Mutating a minibinder against a 3-hydroxyacyl-CoA dehydrogenase domain protein

The target is a 3-hydroxyacyl-CoA dehydrogenase C-terminal domain-containing protein from Obtectomera.

Target sequence: MYPNYEKNGDASAKDIDVAMKLGAGIPMGPLELADFTGLDTKQAILNVMLQTTGDPVFKPIPLLDKMVKEGKYGRKTGEGIYNY

Starting binder: MSALELISELASDELDEFAEELEKVMSISPIKKAIKKLKKLEKDDSISDDKKKRIKDAIEILERAVAMYEMYMKIKNNQ

The predicted pose of the binder on its target:
Amino acid sequence: MYPNYEKNGDASAKDIDVAMKLGAGIPMGPLELADFTGLDTKQAILNVMLQTTGDPVFKPIPLLDKMVKEGKYGRKTGEGIYNY
Amino acid sequence: MSALELISELASDELDEFAEELEKVMSISPIKKAIKKLKKLEKDDSISDDKKKRIKDAIEILERAVAMYEMYMKIKNNQ
């Protein structure tokens, strides 16, 4: 079953993930990877790292903030950047 | 207490979970190469604004993944 990407701008996400799989030879695209590793887990870690280091590389990612606020944590909830 | 020690105390379970899930899929070196390619694409004016927005999202996701994984390795190597 393909991820459903047609209604929520997921077509652009799919385009980037496909391009990176083919062009960089990675087995999973970046947006797919975010859903696989858990959006809520990633944001929790980033918050701790930003608070402890002050390094802007750990700034919250707006897309992940939005998804987590909506209860969309990725594969484990059936919804994230993609629908599963 | 150092930042490394504080992160270990506050987020080690979450960081372990993240690292274990990432290791199921790929190592960091291909991710760093992917970031370089995405940054070149972000600068390409022929790419639509919708795709550039998704490229920026992908870069942010991958850069944070690398930073978190490298922090995990620092904590692990200090033990």
């Amino acid at each position: 079953m393909y991820p459903n990407y047609e209604k929520n701008g997921d077509a652009s996400a799919k385009d980037i993930d496909v391009a990176m799989k083919l062009g960089a030879g990675i087995p999973m695209g970046p947006l797919e990877l975010a859903d696989f590793t858990g959006l809520d887990t990633k944001q929790a870690i980033l918050n701790v790292m930003l608070q402890t280091t002050g390094d802007p590389v750990f700034k919250p990612i707006p897309l992940l903030d939005k998804m987590v606020k909506e209860g969309k944590y990725g594969r484990k909830t059936g919804e994230g950047i993609y629908n599963y | 207490m150092s930042a490394l020690e504080l992160i270990s105390e506050l987020a080690s379970d979450e960081l372990d979970e993240f690292a274990e899930e990432l290791e199921k899929v790929m190592s960091i070196s291909p991710i760093k190469k992917a970031i370089k390619k995405l940054k070149k694409l972000e600068k390409d004016d022929s790419i639509s604004d919708d795709k550039k927005k998704r490229i920026k999202d992908a870069i942010e996701i991958l850069e944070r993944a690398v930073a978190m994984y490298e922090m995990y390795m620092k904590i692990k190597n200090n033990q």

All structures and outcomes here are computed predictions, untested by experiment.

The first mutant combines p.Glu17Thr and p.Phe18Thr in binder helix 1 with p.Met71Leu in helix 3. Originally, Glu17 grazes target Thr41, Phe18 rests against target Thr37 and Ile45, and Met71 meets target Met49 and Phe58. The result is a large predicted loss, with no reliable binding pose. Replacing an aromatic ring with a small polar group may remove useful packing, but the three effects cannot be separated.

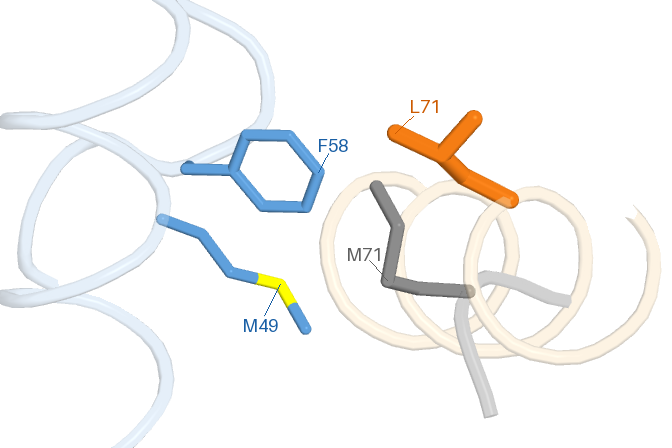
Binder p.Met71Leu, overlaid on the earlier pose, with the old side chain gray, the new one orange, and target Met49 and Phe58 blue. Here and below, any dashes link polar atoms that lie close in one sampled model; the discussion ignores those that don't recur across predictions.

In helix 3, p.Leu62Ile alters a leucine lying against target Pro30. The modelled interface deteriorates sharply, and the binder cannot be placed with confidence. Both residues are hydrophobic and equal in size, so isoleucine's branching near the backbone is the likely problem.

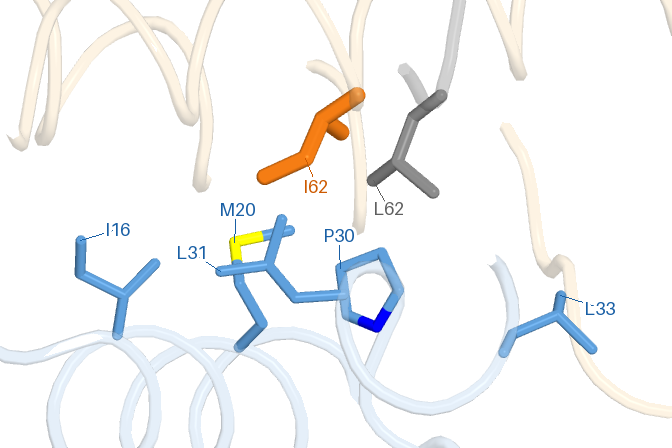
Binder p.Leu62Ile among target Ile16, Met20, Pro30, Leu31 and Leu33.

Next come p.Ala34Val in helix 2 and p.Ile55Tyr and p.Arg64Ala in helix 3. Binder Ala34 brushes target Met20, Ala24 and Ile26, while Ile55 contacts target Ile16. Arg64 lies along target Leu46, Val57 and Ile61 and hydrogen-bonds to the target backbone. The combination is computed to be highly unfavorable and yields no dependable pose. The two enlarged side chains may crowd the interface, though neither is tested alone.

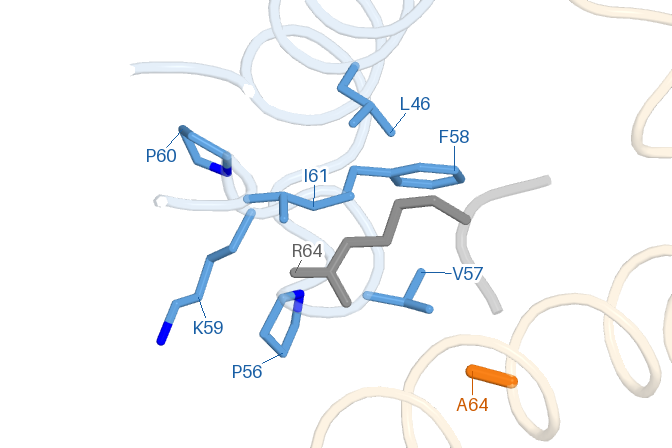
Binder p.Arg64Ala, overlaid on the earlier pose, beside target Leu46 and Pro56 through Ile61.

The mutation p.Asp50Leu replaces a helix 3 aspartate that only skims target Ser12. It is predicted to diminish binding greatly, leaving the pose uncertain. So faint a contact does not explain the result.

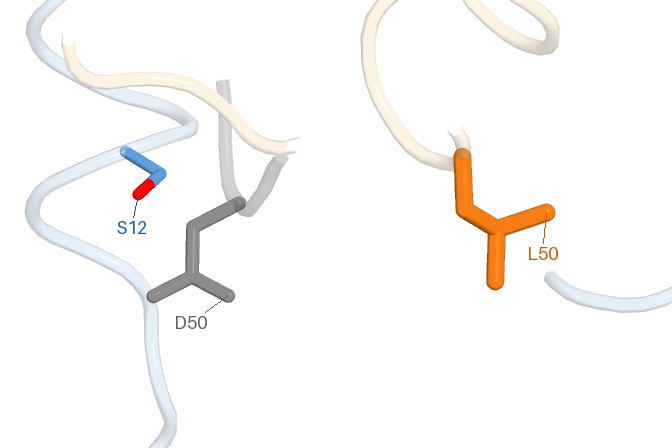
Binder p.Asp50Leu, overlaid on the earlier pose, near target Ser12.

With p.Ile61Gly, helix 3 changes where it meets target Ala34. A large predicted loss follows, without a trustworthy pose. Glycine removes the hydrophobic side chain and tends to loosen helices, and either effect could matter.

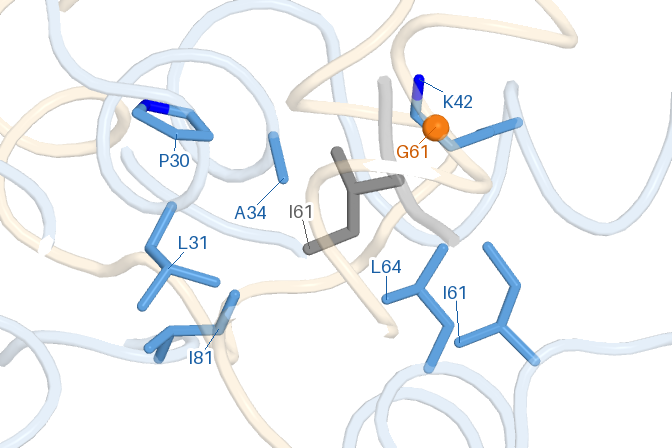
Binder p.Ile61Gly, overlaid on the earlier pose, with target Pro30, Ala34, Lys42 and Leu64.

Another mutant joins p.Ala3Leu, p.Met26Glu and p.Arg54Ile. Ala3 in helix 1 grazes target Thr52 and Thr53; Met26, in a binder loop, nestles against target Ile26, Pro27, Met28 and Leu33; Arg54 in helix 3 meets target Ser12 and Ala13. The modelled interface deteriorates severely. Leu3 packs against both threonines and Ile54 extends to target Tyr5, Gly9 and Ile16, but Glu26 holds no stable contact, and binder Phe18, Leu22 and Val25 lose packing. A charge facing this hydrophobic patch plausibly outweighs the additions, although it is not isolated.

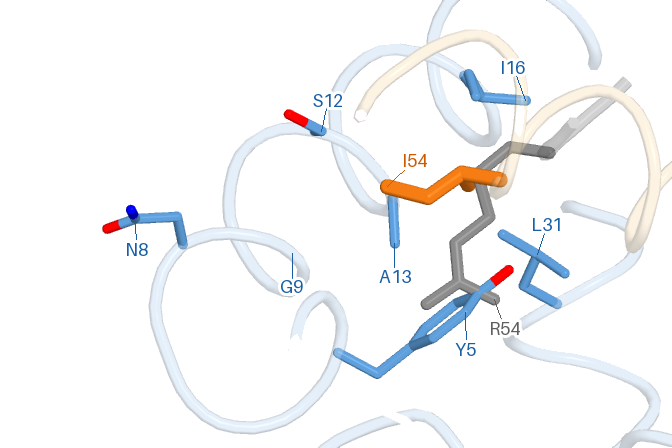
Binder p.Arg54Ile with target Tyr5, Gly9, Ser12, Ala13 and Ile16.

On its own, p.Ala3His changes that same alanine beside target Thr52 and Thr53. Predicted binding is essentially unchanged, so the starting design remains the running best. His3 hydrogen-bonds to the Thr52 backbone and leans on Thr53, but such peripheral contacts apparently add little.

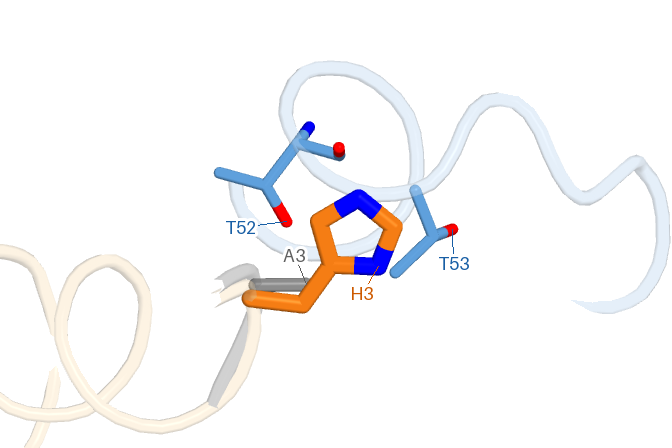
Binder p.Ala3His beside target Thr52 and Thr53.

In helix 3, p.Met68Ile replaces a methionine surrounded by target Lys42, Ile45, Leu46 and Met49. It is computed to be favorable and becomes the running best. Ile68 keeps the same partners. Elsewhere, binder Glu21 gains contact with target Phe36, Lys37 loses its hydrogen bond to target Gly23, and Arg64 stops packing against target Val57. A less flexible hydrophobic side chain may fill this site at a lower cost in mobility.

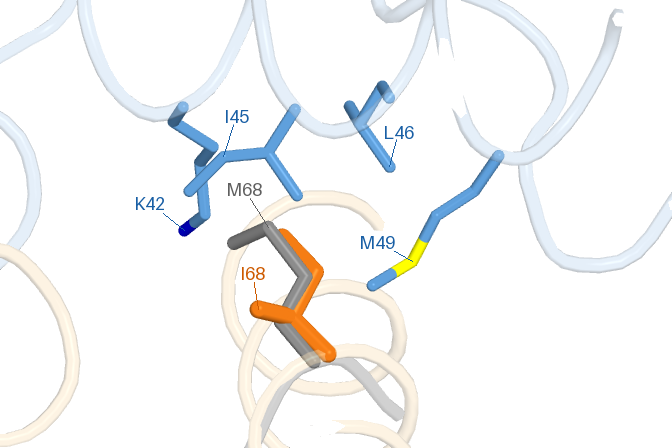
Binder p.Met68Ile among target Lys42, Ile45, Leu46 and Met49.

Onto this background go p.Pro30Phe and p.Lys37Met in helix 2, plus p.Ile61Glu. Binder Pro30 brushes target Ile26, and Lys37 contacts target Ala24. Binder Ile61 touches target Ala34 while its backbone hydrogen-bonds to target Lys42. The predicted loss is large, and no reliable pose emerges. As with glycine earlier, losing the hydrophobic side chain at 61 may be responsible, but the other mutations could contribute.

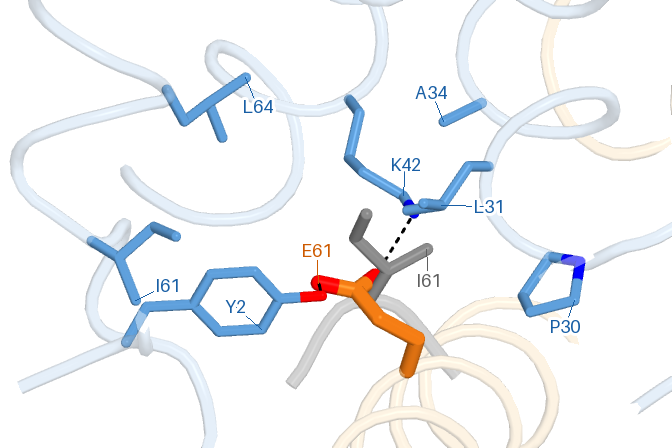
Binder p.Ile61Glu with target Pro30, Leu31, Ala34, Lys42 and Leu64.

The next mutant carries p.Ala11Trp and p.Glu14Ile in helix 1 and p.Lys51Tyr in helix 3. The original residues touch target Val48, Ile45 and Asp15, respectively. Together the mutations are predicted to diminish binding sharply, and the binder's placement becomes uncertain. Tryptophan may be too bulky, and tyrosine gives up a positive charge beside an aspartate, but blame cannot be assigned.

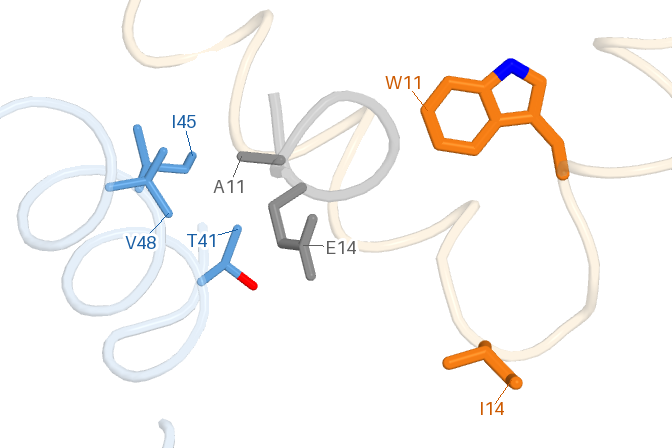
Binder p.Glu14Ile and p.Ala11Trp, overlaid on the earlier pose, with target Thr41, Ile45 and Val48.

A charge reversal, p.Glu21Lys, affects a helix 1 residue resting on target Phe36 and Thr37. The modelled interface improves, and Lys21 joins Ile68 in the running best. Lysine touches the same two residues, so contacts do not explain the gain. It may ease repulsion within the binder's acidic first helix.

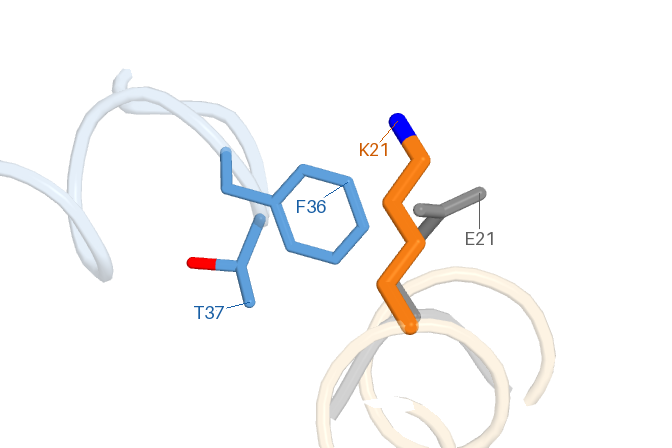
Binder p.Glu21Lys beside target Phe36 and Thr37.

Also in helix 1, p.Ile7Tyr replaces a side chain contacting target Met49 and Thr52. It is computed to be unfavorable and is not kept. Tyr7 retains Met49 but trades Thr52 for target Val48, suggesting that the larger ring fits less comfortably.

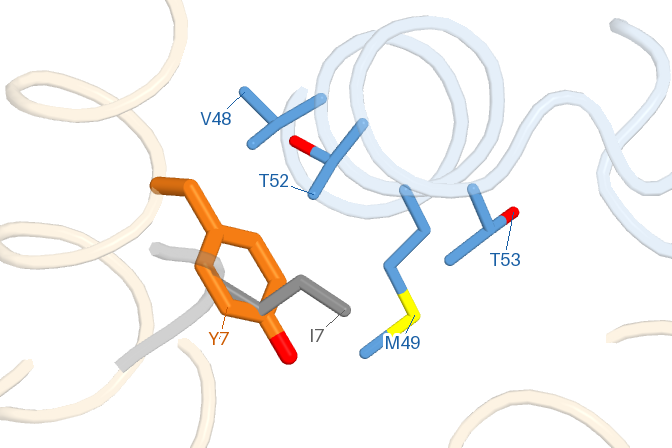
Binder p.Ile7Tyr with target Val48, Met49, Thr52 and Thr53.

Three alanines then change together: p.Ala3Ile and p.Ala19Ile in helix 1, and p.Ala65Asp in helix 3. Ala3 skims target Thr52 and Thr53, Ala19 has no persistent target partner, and Ala65 just reaches target Lys42. This mutant is predicted to boost binding, and all three mutations are carried forward. The isoleucines add no target contacts, whereas Asp65 forms a salt bridge with Lys42. Binder Ile61 gains target Leu64 but loses its hydrogen bond to Lys42, and binder Phe18 and Glu60 shed some packing. Charge pairing is an attractive explanation, though no mutant isolates it.

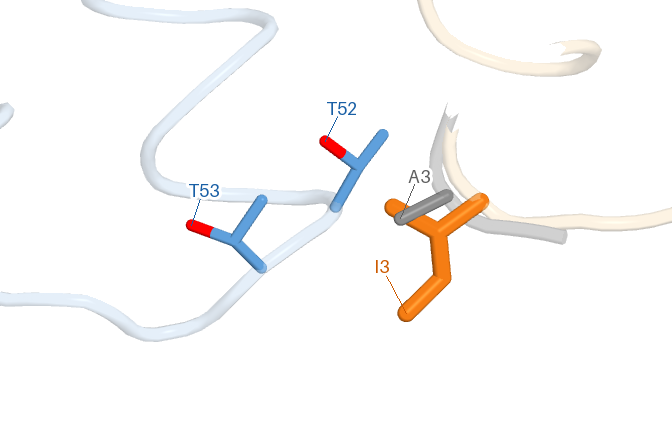
Binder p.Ala3Ile near target Thr52 and Thr53.

The mutation p.Arg64Pro replaces an arginine that now lies against target Leu46, Lys59 and Ile61 and hydrogen-bonds to the backbone of target Val57, Lys59 and Pro60. The modelled interface deteriorates greatly. Pro64 keeps only Leu46, and despite some new contacts elsewhere, binder Lys51 loses its salt bridge to target Asp15 and binder Ile61 leaves target Ala34. Proline, lacking a backbone amide hydrogen, probably distorts helix 3.

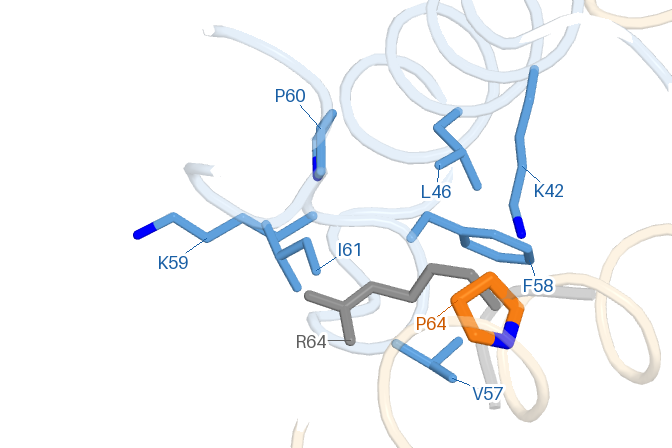
Binder p.Arg64Pro with target Lys42, Leu46 and Val57 through Ile61.

With p.Arg64Ala alone, the same arginine, with its packing and hydrogen bonds, gives way to alanine. Predicted binding holds about level, and the running best keeps arginine. Ala64 also touches only target Leu46, which points to backbone distortion as proline's problem. Arginine's hydrogen bonds may be offset by repulsion from nearby target Lys59.

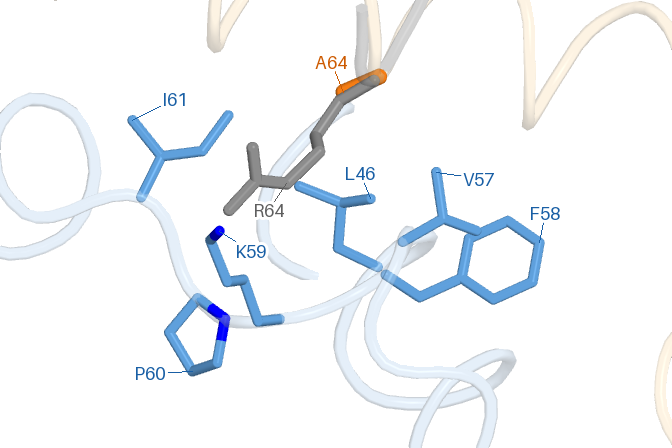
Binder p.Arg64Ala with target Leu46 and Val57 through Ile61.

In helix 1, p.Glu14Phe replaces a glutamate lying against target Ile45. The change is computed to be roughly neutral and is not adopted. Phe14 spreads across target Thr41, Ala44 and Ile45, so wider coverage here apparently brings no net benefit.

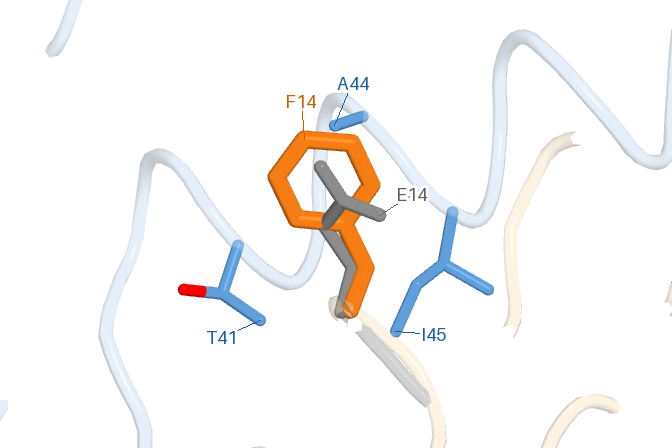
Binder p.Glu14Phe beside target Thr41, Ala44 and Ile45.

The overall best design carries p.Ala3Ile, p.Ala19Ile, p.Glu21Lys, p.Ala65Asp and p.Met68Ile. It shows a large predicted gain over the start, with a confidently modelled interface.

Final binder: MSILELISELASDELDEFIEKLEKVMSISPIKKAIKKLKKLEKDDSISDDKKKRIKDAIEILERDVAIYEMYMKIKNNQ

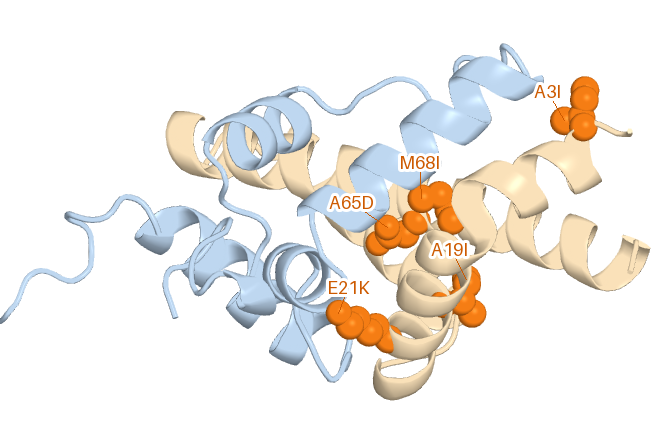
The final complex, with the target pale blue, the binder pale orange, and side chains that differ from the start as orange spheres.

For this target, the predictions favor well-fitted hydrophobic side chains on binder helices 1 and 3. Ile7, Phe18, Ile68 and Met71 cover the target surface around Ile45 and Met49, binder Ile61 and Leu62 meet target Ala34 and Pro30, and Met26 lies on the target loop from Ile26 to Met28. Single mutations support isoleucine at 7, 61 and 68, leucine at 62 and lysine at 21. Support for Phe18, Met26 and Met71, and for pairing Asp65 and Lys51 with target Lys42 and Asp15, rests on modelled contacts and combined mutations.

Binder positions 3, 14 and 64 tolerate some variation, and extra contacts there need not improve predicted binding. The predictions disfavor glycine at 61, proline at 64, isoleucine at 62, tyrosine at 7, leucine at 50 and, less certainly, acidic residues at the hydrophobic positions 26 and 61.